# A nanobody against the maize kinase HSL2

The surface this nanobody covered on HSL2, an LRR receptor-like serine/threonine-protein kinase from maize, had three parts. In the middle lay a loop bearing a tryptophan, a histidine, an isoleucine and an arginine. Beside it ran the largely hydrophobic N-terminal stretch of the sequence shown, and a helix lay against the nanobody's framework. Every structure and binding outcome described here came from computation, not from measurement.

The target sequence: MTPFVVDLGFGEESILQGLTEANIVGRGGSGRVYRVTFTNRLNGAAGAVAVKQIRTAGKLDGKLEREFESEAGILSNVWHINIVRLLCCLSNTEAKLLVYDYMDNGSLDKWLHGDALAAGGHPIVARARSARRAPLDWPTRLKVVVDAAQGLCYMHHICVPPIVHRDVKTSNILLDSVFRAKVADFGLARMLAQAGAP

The starting nanobody, 116 residues long: QVQLQESGGGLVQAGGSLRLSCAASGNLDSYYGMGWYRQAPGKEREFVAGIRRDKGNYADSVKGRFTISRDNAKNTVYLQMNSLKPEDTAVYYCAAQLITTPDDYWGQGTQVTVSS

Modelled complex:
């Protein structure tokens, strides 16, 4: 386990024990995302992390390896309130793991789902489901957009070398417990060379 | 509970210097990152400087003029502001995140006013 801070208050064993089917909260082409809970040693409180497992099924996919290295290399040395925190990474014989804060309110796209149908007409099915969720009000939507823009501005203009995300979309904007937006998923991001081209 | 106390703001002439201090509760090693944001009237709060793993990052508008540092013995983060310009006039906020939670913690802000 490679921690990116002095003391996390949890260890590798807590992470590995949490990689169960019941804890899966997402699946994708690069692997699985788990929600792992633990008691944090530093404060005695319940904590949660998101664990992104990159598939390496005995042989490393060169693309997935580069995405893992890109994300770890970018996020291990940055700090901004609108950028997701990478806490540690782990490698074992079966997979590579990226460990982040768990974002209680998930991705922005789940809060906008179904509302695109209302823009032009009368959605048959999504209307019933949308009526059961608290909608994201306009002040919160504006705050989220500003938050995301500030995170991207940090990456593009403040980081040295500049970092281009290359995959900005609503599923890559995560929301914490108070709806503060964090930019996530830097697997396709690139650090620009100082002299020349993107 | 995290407490951040800013000090060192004030009125200064262009070309002058100020040092802002942010005294933090607890050991600085319990923080994931710390830094400074500023907000001028009618503008959004913007990043100024941050420090993580002893590496500082700076907004383009302050590079070469401002230096962020920390003193673990005093549990304090500093922002040394040199060659101040009227455009640096703002309320400066200390911001931090603990390792154990993704929550953002903010100080009360300190006014910096740079006269021409």
């Amino acid at each position: 386990m490679t921690p990116f801070v002095v003391d996390l208050g949890f260890g590798e064993e807590s992470i590995l024990q949490g990689l169960t089917e019941a804890n899966i909260v997402g699946r994708g082409g690069s692997g699985r995302v788990y929600r792992v809970t633990f008691t944090n040693r530093l404060n005695g409180a319940a904590g949660a992390v998101a664990v992104k497992q990159i598939r390496t099924a005995g042989k490393l996919d060169g693309k997935l390896e580069r995405e893992f290295e890109s994300e770890a290399g970018i996020l291990s040395n940055v700090w901004h309130i609108n950028i997701v925190r990478l806490l540690c990474c782990l490698s074992n014989t079966e997979a590579k793991l990226l460990v982040y804060d768990y974002m209680d309110n998930g991705s922005l796209d789940k809060w906008l789902h179904g509302d695109a149908l209302a823009a032009g007409g009368h959605p048959i099915v999504a209307r019933a489901r949308s009526a059961r969720r608290a909608p994201l009000d306009w002040p919160t939507r504006l705050k989220v957009v500003v938050d995301a823009a500030q995170g991207l501005c940090y990456m593009h203009h403040i980081c040295v070398p500049p970092i281009v995300h290359r995959d900005v979309k609503t599923s890559n904007i995560l929301l914490d417990s108070v709806f503060r937006a964090k930019v996530a998923d830097f697997g396709l991001a690139r650090m620009l060379a100082q002299a020349g081209a993107p | 509970q995290v407490q951040l106390q800013e000090s060192g703001g004030g009125l200064v002439q262009a070309g002058g210097s100020l040092r802002l201090s942010c005294a933090a509760s607890g050991n600085l090693d319990s923080y994931y990152g710390m830094g400074w944001y500023r907000q001028a009237p009618g503008k959004e709060r913007e990043f100024v400087a941050g420090i993580r793993r002893d590496k500082g990052n700076y907004a383009d508008s302050v590079k070469g003029r401002f230096t962020i540092s920390r003193d673990n013995a005093k549990n304090t983060v500093y922002l040394q502001m040199n060659s101040l310009k009227p455009e640096d006039t703002a309320v400066y906020y200390c911001a931090a995140q603990l390792i154990t939670t993704p929550d953002d913690y903010w100080g009360q802000g300190t006014q910096v006013t740079v006269s021409s």

Residues are numbered sequentially along each chain, without an antibody numbering scheme. Each mutant was made from, and compared with, the best design up to that point, which we will call the template.

## CDR3 and CDR1 at the central loop

Let us begin in CDR3, with L98N, which was predicted to be harmful. The binder's Leu98 had made a backbone hydrogen bond to the target's Arg85, and asparagine kept it. Nearby, the binder's Thr100 lost touch with the target's Asn43. These contacts do little to explain the result, though a hydrophobic side chain at 98 may help hold the loop in shape. Leucine stayed.

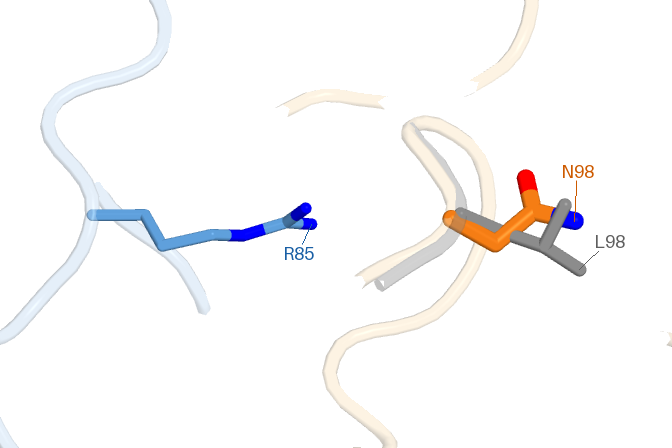
L98N beside the target's Arg85, with the old side chain in gray, the new one in orange and target residues in blue. Dashes in these pictures mark polar contacts in a single prediction; the text counts only contacts that most of the models share.

Further along CDR3, D104Y was predicted to be helpful. The binder's aspartate had rested against the target's Ile81 and formed salt bridges with its Arg180 and Lys182. Tyrosine gave up those bridges but stayed against Ile81, hydrogen bonded to that residue's backbone, and reached Trp79 with both packing and a hydrogen bond. Elsewhere, the binder's Tyr32 lost contact with the target's Leu87.

Why might giving up salt bridges pay? Exposed charge pairs compete with water and often contribute little, whereas tyrosine can cover nonpolar surface and still offer a hydroxyl. This mutant became the template.

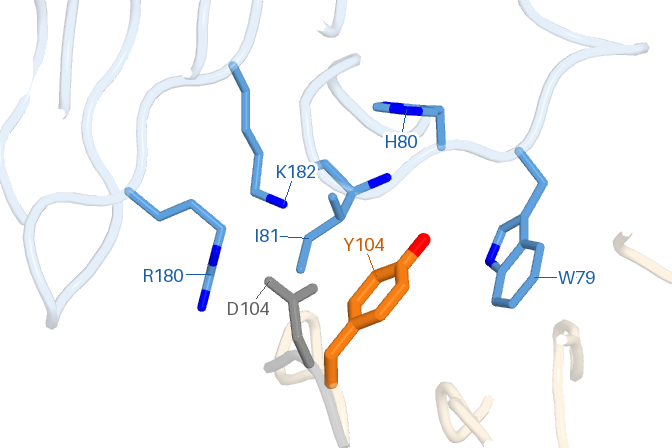
D104Y with the target's Trp79, His80, Ile81, Arg180 and Lys182.

In CDR1 came Y32W, and the prediction was that it was helpful. The binder's tyrosine had lain against the target's Val5, Trp79 and Arg85. Tryptophan kept those neighbors and added Phe4, Leu86 and Leu87, while the binder's Arg53 lost its hydrogen bond to the target's Asn77. The larger ring probably filled this mostly hydrophobic area more fully. Trp32 joined Tyr104 in the template.

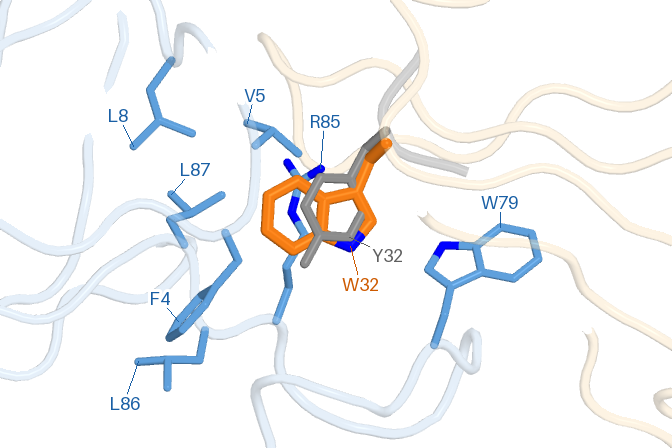
Y32W among the target's Phe4, Val5, Leu8, Trp79, Arg85, Leu86 and Leu87.

## CDR2 and the Arg85 contact

The paired replacements Y58R+A59F were predicted to be helpful. The binder's Tyr58 had only grazed the target's His157 and Ile158, and arginine found no lasting partner. Ala59 had sat against Ile158, whereas phenylalanine lay against the target's Asn77 and Val78.

The effects spread. The binder's Arg52 gained hydrogen bonds to the backbone of the target's Leu75 and Val78, and its Ile99 reached Val6. Meanwhile, the binder's Trp32 left Val5 and its Asp60 left His157. The nanobody seems to have settled a little differently, and we cannot credit either replacement alone. Both entered the template.

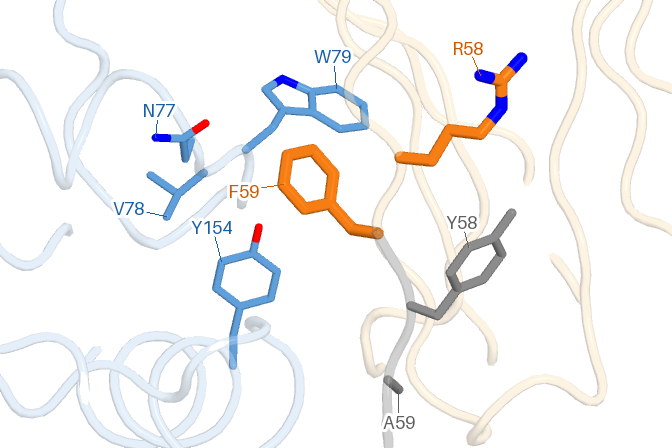
Y58R+A59F near the target's Asn77, Val78, Trp79 and Tyr154, with the old binder laid onto the new pose.

Back in CDR3, T101S was predicted to be neutral. Like threonine, serine bonded to the target's Arg85 through its backbone, an interaction that should not need threonine's methyl group. The template kept Thr101.

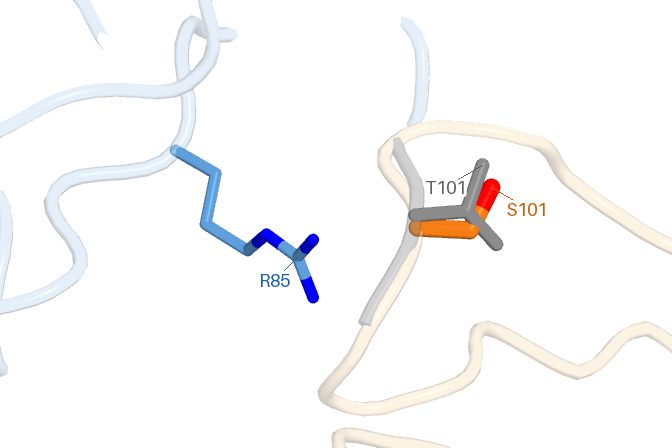
T101S beside the target's Arg85.

F59L, in CDR2, came out as harmless in the prediction, with no gain. Leucine gave up the ring's contacts with the target's Asn77 and Val78 and only brushed Ile158. The binder's Thr100 also lost a hydrogen bond to the target's Asn43. This suggests that the phenylalanine's packing was not essential, although Phe59 remained in the template.

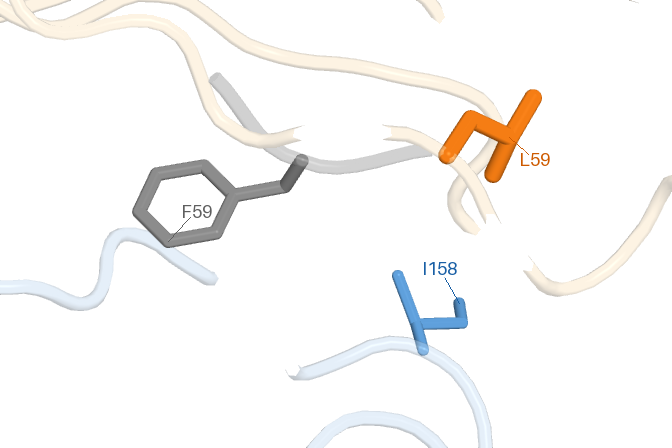
F59L and the target's Ile158, with the old binder laid onto the new pose.

## The N-terminal stretch and the edge of the central loop

R53Y+I99G, spanning CDR2 and CDR3, was predicted to be severely harmful. In the template, the binder's Arg53 had only skimmed the target's Val6, while Ile99 nestled against Val6 and Leu8. The mutant could not be placed on the target with confidence, so we have no new contacts to read. Glycine removes a hydrophobic side chain and loosens the backbone, which makes it a plausible cause, but tyrosine arrived with it. Neither was kept.

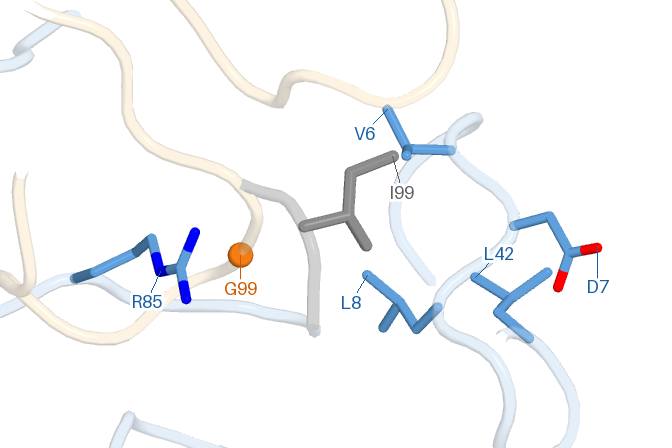
I99G near the target's Val6, Asp7, Leu8, Leu42 and Arg85, with the mutant laid onto the earlier design's pose.

For R52Q+F59P, both in CDR2, the predicted effect was neutral. The binder's Arg52 had bonded to the backbone of the target's Leu75, Ser76 and Val78 and rested against Ser76 and Trp79. Glutamine, also a hydrogen bond donor, kept the bonds to Ser76 and Val78 and lay against Asn77 and Trp79. Proline at 59 made no persistent contact.

Elsewhere, the binder's Trp32 picked up the target's Leu86, Arg53 settled against Val6, and Lys55 bonded to Asn77. These gains may have offset the losses. The template was unchanged.

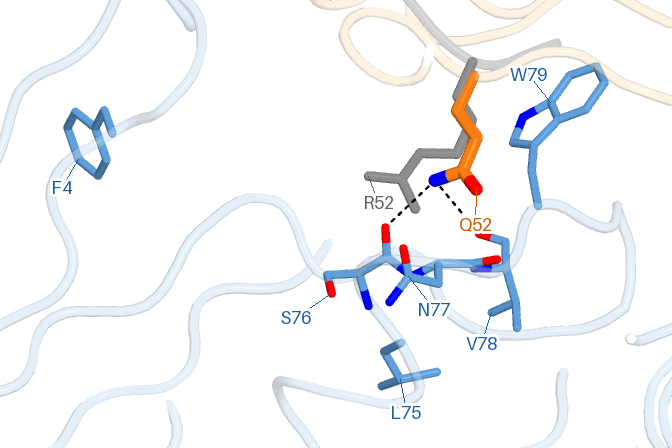
R52Q with the target's Phe4, Leu75, Ser76, Asn77, Val78 and Trp79.

The CDR3 replacement I99L was predicted to be harmless, though no improvement. Leucine covered the target's Val6 and Leu8 as isoleucine had, so the branching of the side chain apparently mattered little. The binder's Trp32 gained contact with Leu8 and its Arg53 with Val6, while Thr100 no longer leaned on Asn43. Ile99 stayed.

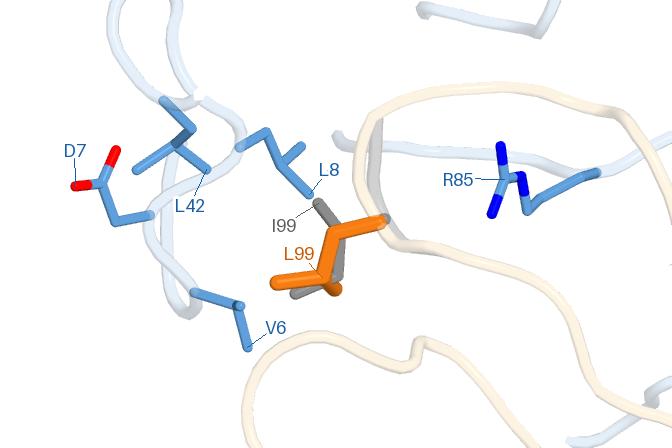
I99L with the target's Val6, Asp7, Leu8, Leu42 and Arg85.

A neutral prediction followed for T101V, in the same loop. Valine resembles threonine in shape but has no hydroxyl, and the backbone bond to the target's Arg85 survived, although the neighboring Thr100 lost its bond to the target's Asn43. Taken with serine, this points to the main chain doing the work at 101. Valine was not adopted.

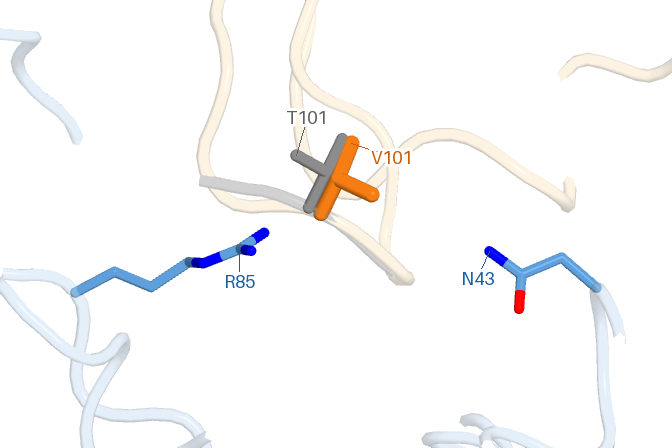
T101V with the target's Asn43 and Arg85.

## CDR2 and CDR3 around Asn77 and Val6

R52V was predicted to be harmless and brought no benefit. Valine cannot donate side-chain hydrogen bonds, so arginine's bonds to the backbone of the target's Leu75, Ser76 and Val78 disappeared, leaving only contact with Trp79. The binder's Thr100 again lost its bond to Asn43.

Notice that an impressive polar network proved dispensable in the model. Arginine, glutamine and valine all touched Trp79, which may have been what counted. The template kept Arg52.

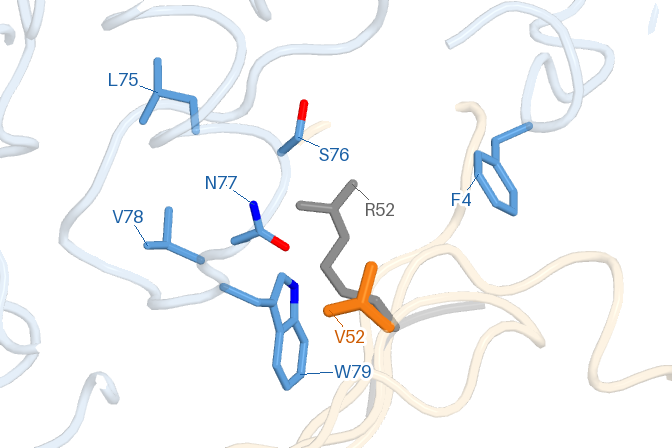
R52V with the target's Phe4, Leu75, Ser76, Asn77, Val78 and Trp79.

Also in CDR2, N57K had a neutral predicted effect. The binder's asparagine had been at the fringe of the target's Ser76 and Asn77. The longer lysine reached Asn77 with a hydrogen bond, and the binder's Trp32 gained contact with Val6. A bond from a flexible side chain may hardly repay the cost of holding it still. Asn57 remained.

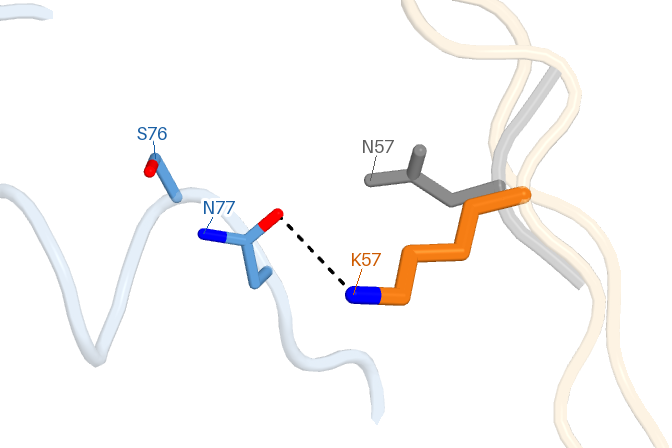
N57K beside the target's Ser76 and Asn77.

With R53F, the prediction was of a harmless replacement that added nothing. The binder's arginine had made only glancing contact with the target's Val6, and phenylalanine made no steady contact at all. The binder's Asn57 gained a bond to the target's Asn77.

The template was unchanged, but we learned that position 53 could accept an aromatic ring. That shifts suspicion in R53Y+I99G toward the glycine, although neither of those replacements was tested alone.

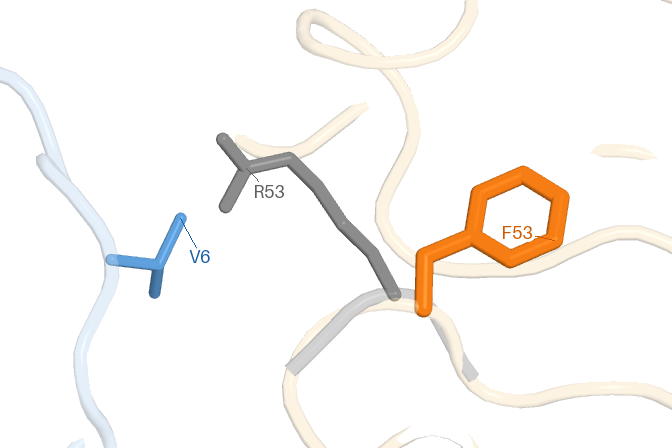
R53F near the target's Val6.

D54K+L98I, in CDR2 and CDR3, was predicted to be neutral. The binder's Asp54 had lain against the target's Val6, whereas lysine only brushed Val5. Isoleucine at 98 preserved the backbone bond to Arg85. The binder's Arg52 lost its bond to the target's Leu75, and Thr100 its bond to Asn43. Set beside L98N, the result fits a preference for a hydrophobic residue at 98, with the caution that two positions changed. Neither replacement was carried forward.

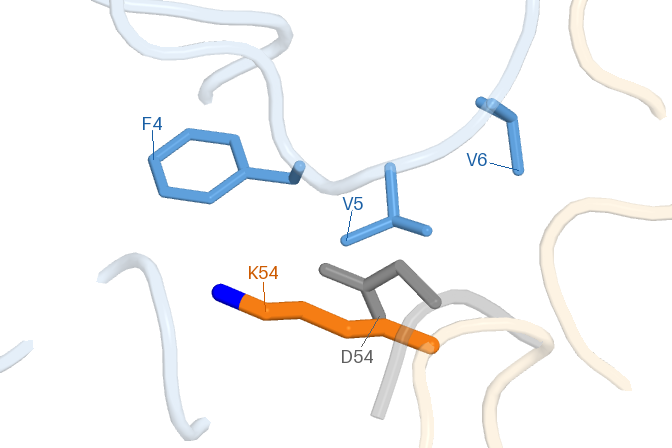
D54K near the target's Phe4, Val5 and Val6.

In CDR3, I99V was predicted to be harmless, without being helpful. Though smaller than isoleucine, valine still reached the target's Val6 and Leu8. The binder's Asn57 gained a bond to Asn77, and its Thr100 lost the one to Asn43. Any of these aliphatic side chains seemed enough to cover the patch, and Ile99 was retained.

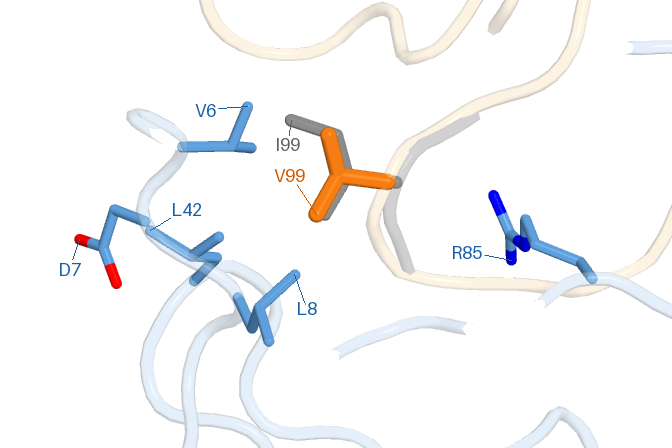
I99V with the target's Val6, Asp7, Leu8, Leu42 and Arg85.

## The whole interface

The best design carried Y32W+Y58R+A59F+D104Y. It was predicted to bind far better than the starting nanobody, and its interface was modelled with confidence.

Its sequence: QVQLQESGGGLVQAGGSLRLSCAASGNLDSYWGMGWYRQAPGKEREFVAGIRRDKGNRFDSVKGRFTISRDNAKNTVYLQMNSLKPEDTAVYYCAAQLITTPDYYWGQGTQVTVSS

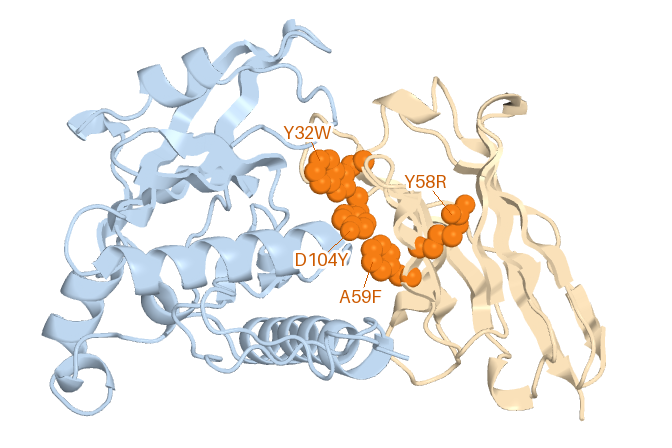
The final complex, with the target in pale blue, the binder in pale orange and the side chains that differ from the start as orange spheres.

So what does this target want from a binder? The predictions favored aromatic side chains around its central loop: tyrosine at binder position 104, against Trp79 and Ile81, and tryptophan at 32, which in the final model lay against Arg85 and Leu87. They also favored Arg58 with Phe59 as a pair, although the ring at 59 was replaceable.

In CDR3, the predictions supported an aliphatic side chain at 99, over the target's Val6 and Leu8, and probably another at 98. The binder's backbone at 98 and 101 held Arg85, with serine, threonine or valine all acceptable at 101. Its Tyr37, Phe47 and Gln97 also lined the central loop, with Phe47 extending to the helix at Tyr154 and Ile158, but these were never varied.

The choices to avoid, by these predictions, were asparagine at 98 and the combination of tyrosine at 53 with glycine at 99. Binder positions 52, 53, 54 and 57 tolerated change, and an extra hydrogen bond to the target's Asn77 brought no predicted gain. Overall, the models favored covering the nonpolar surface around Trp79 and Val6 over collecting polar contacts at the rim.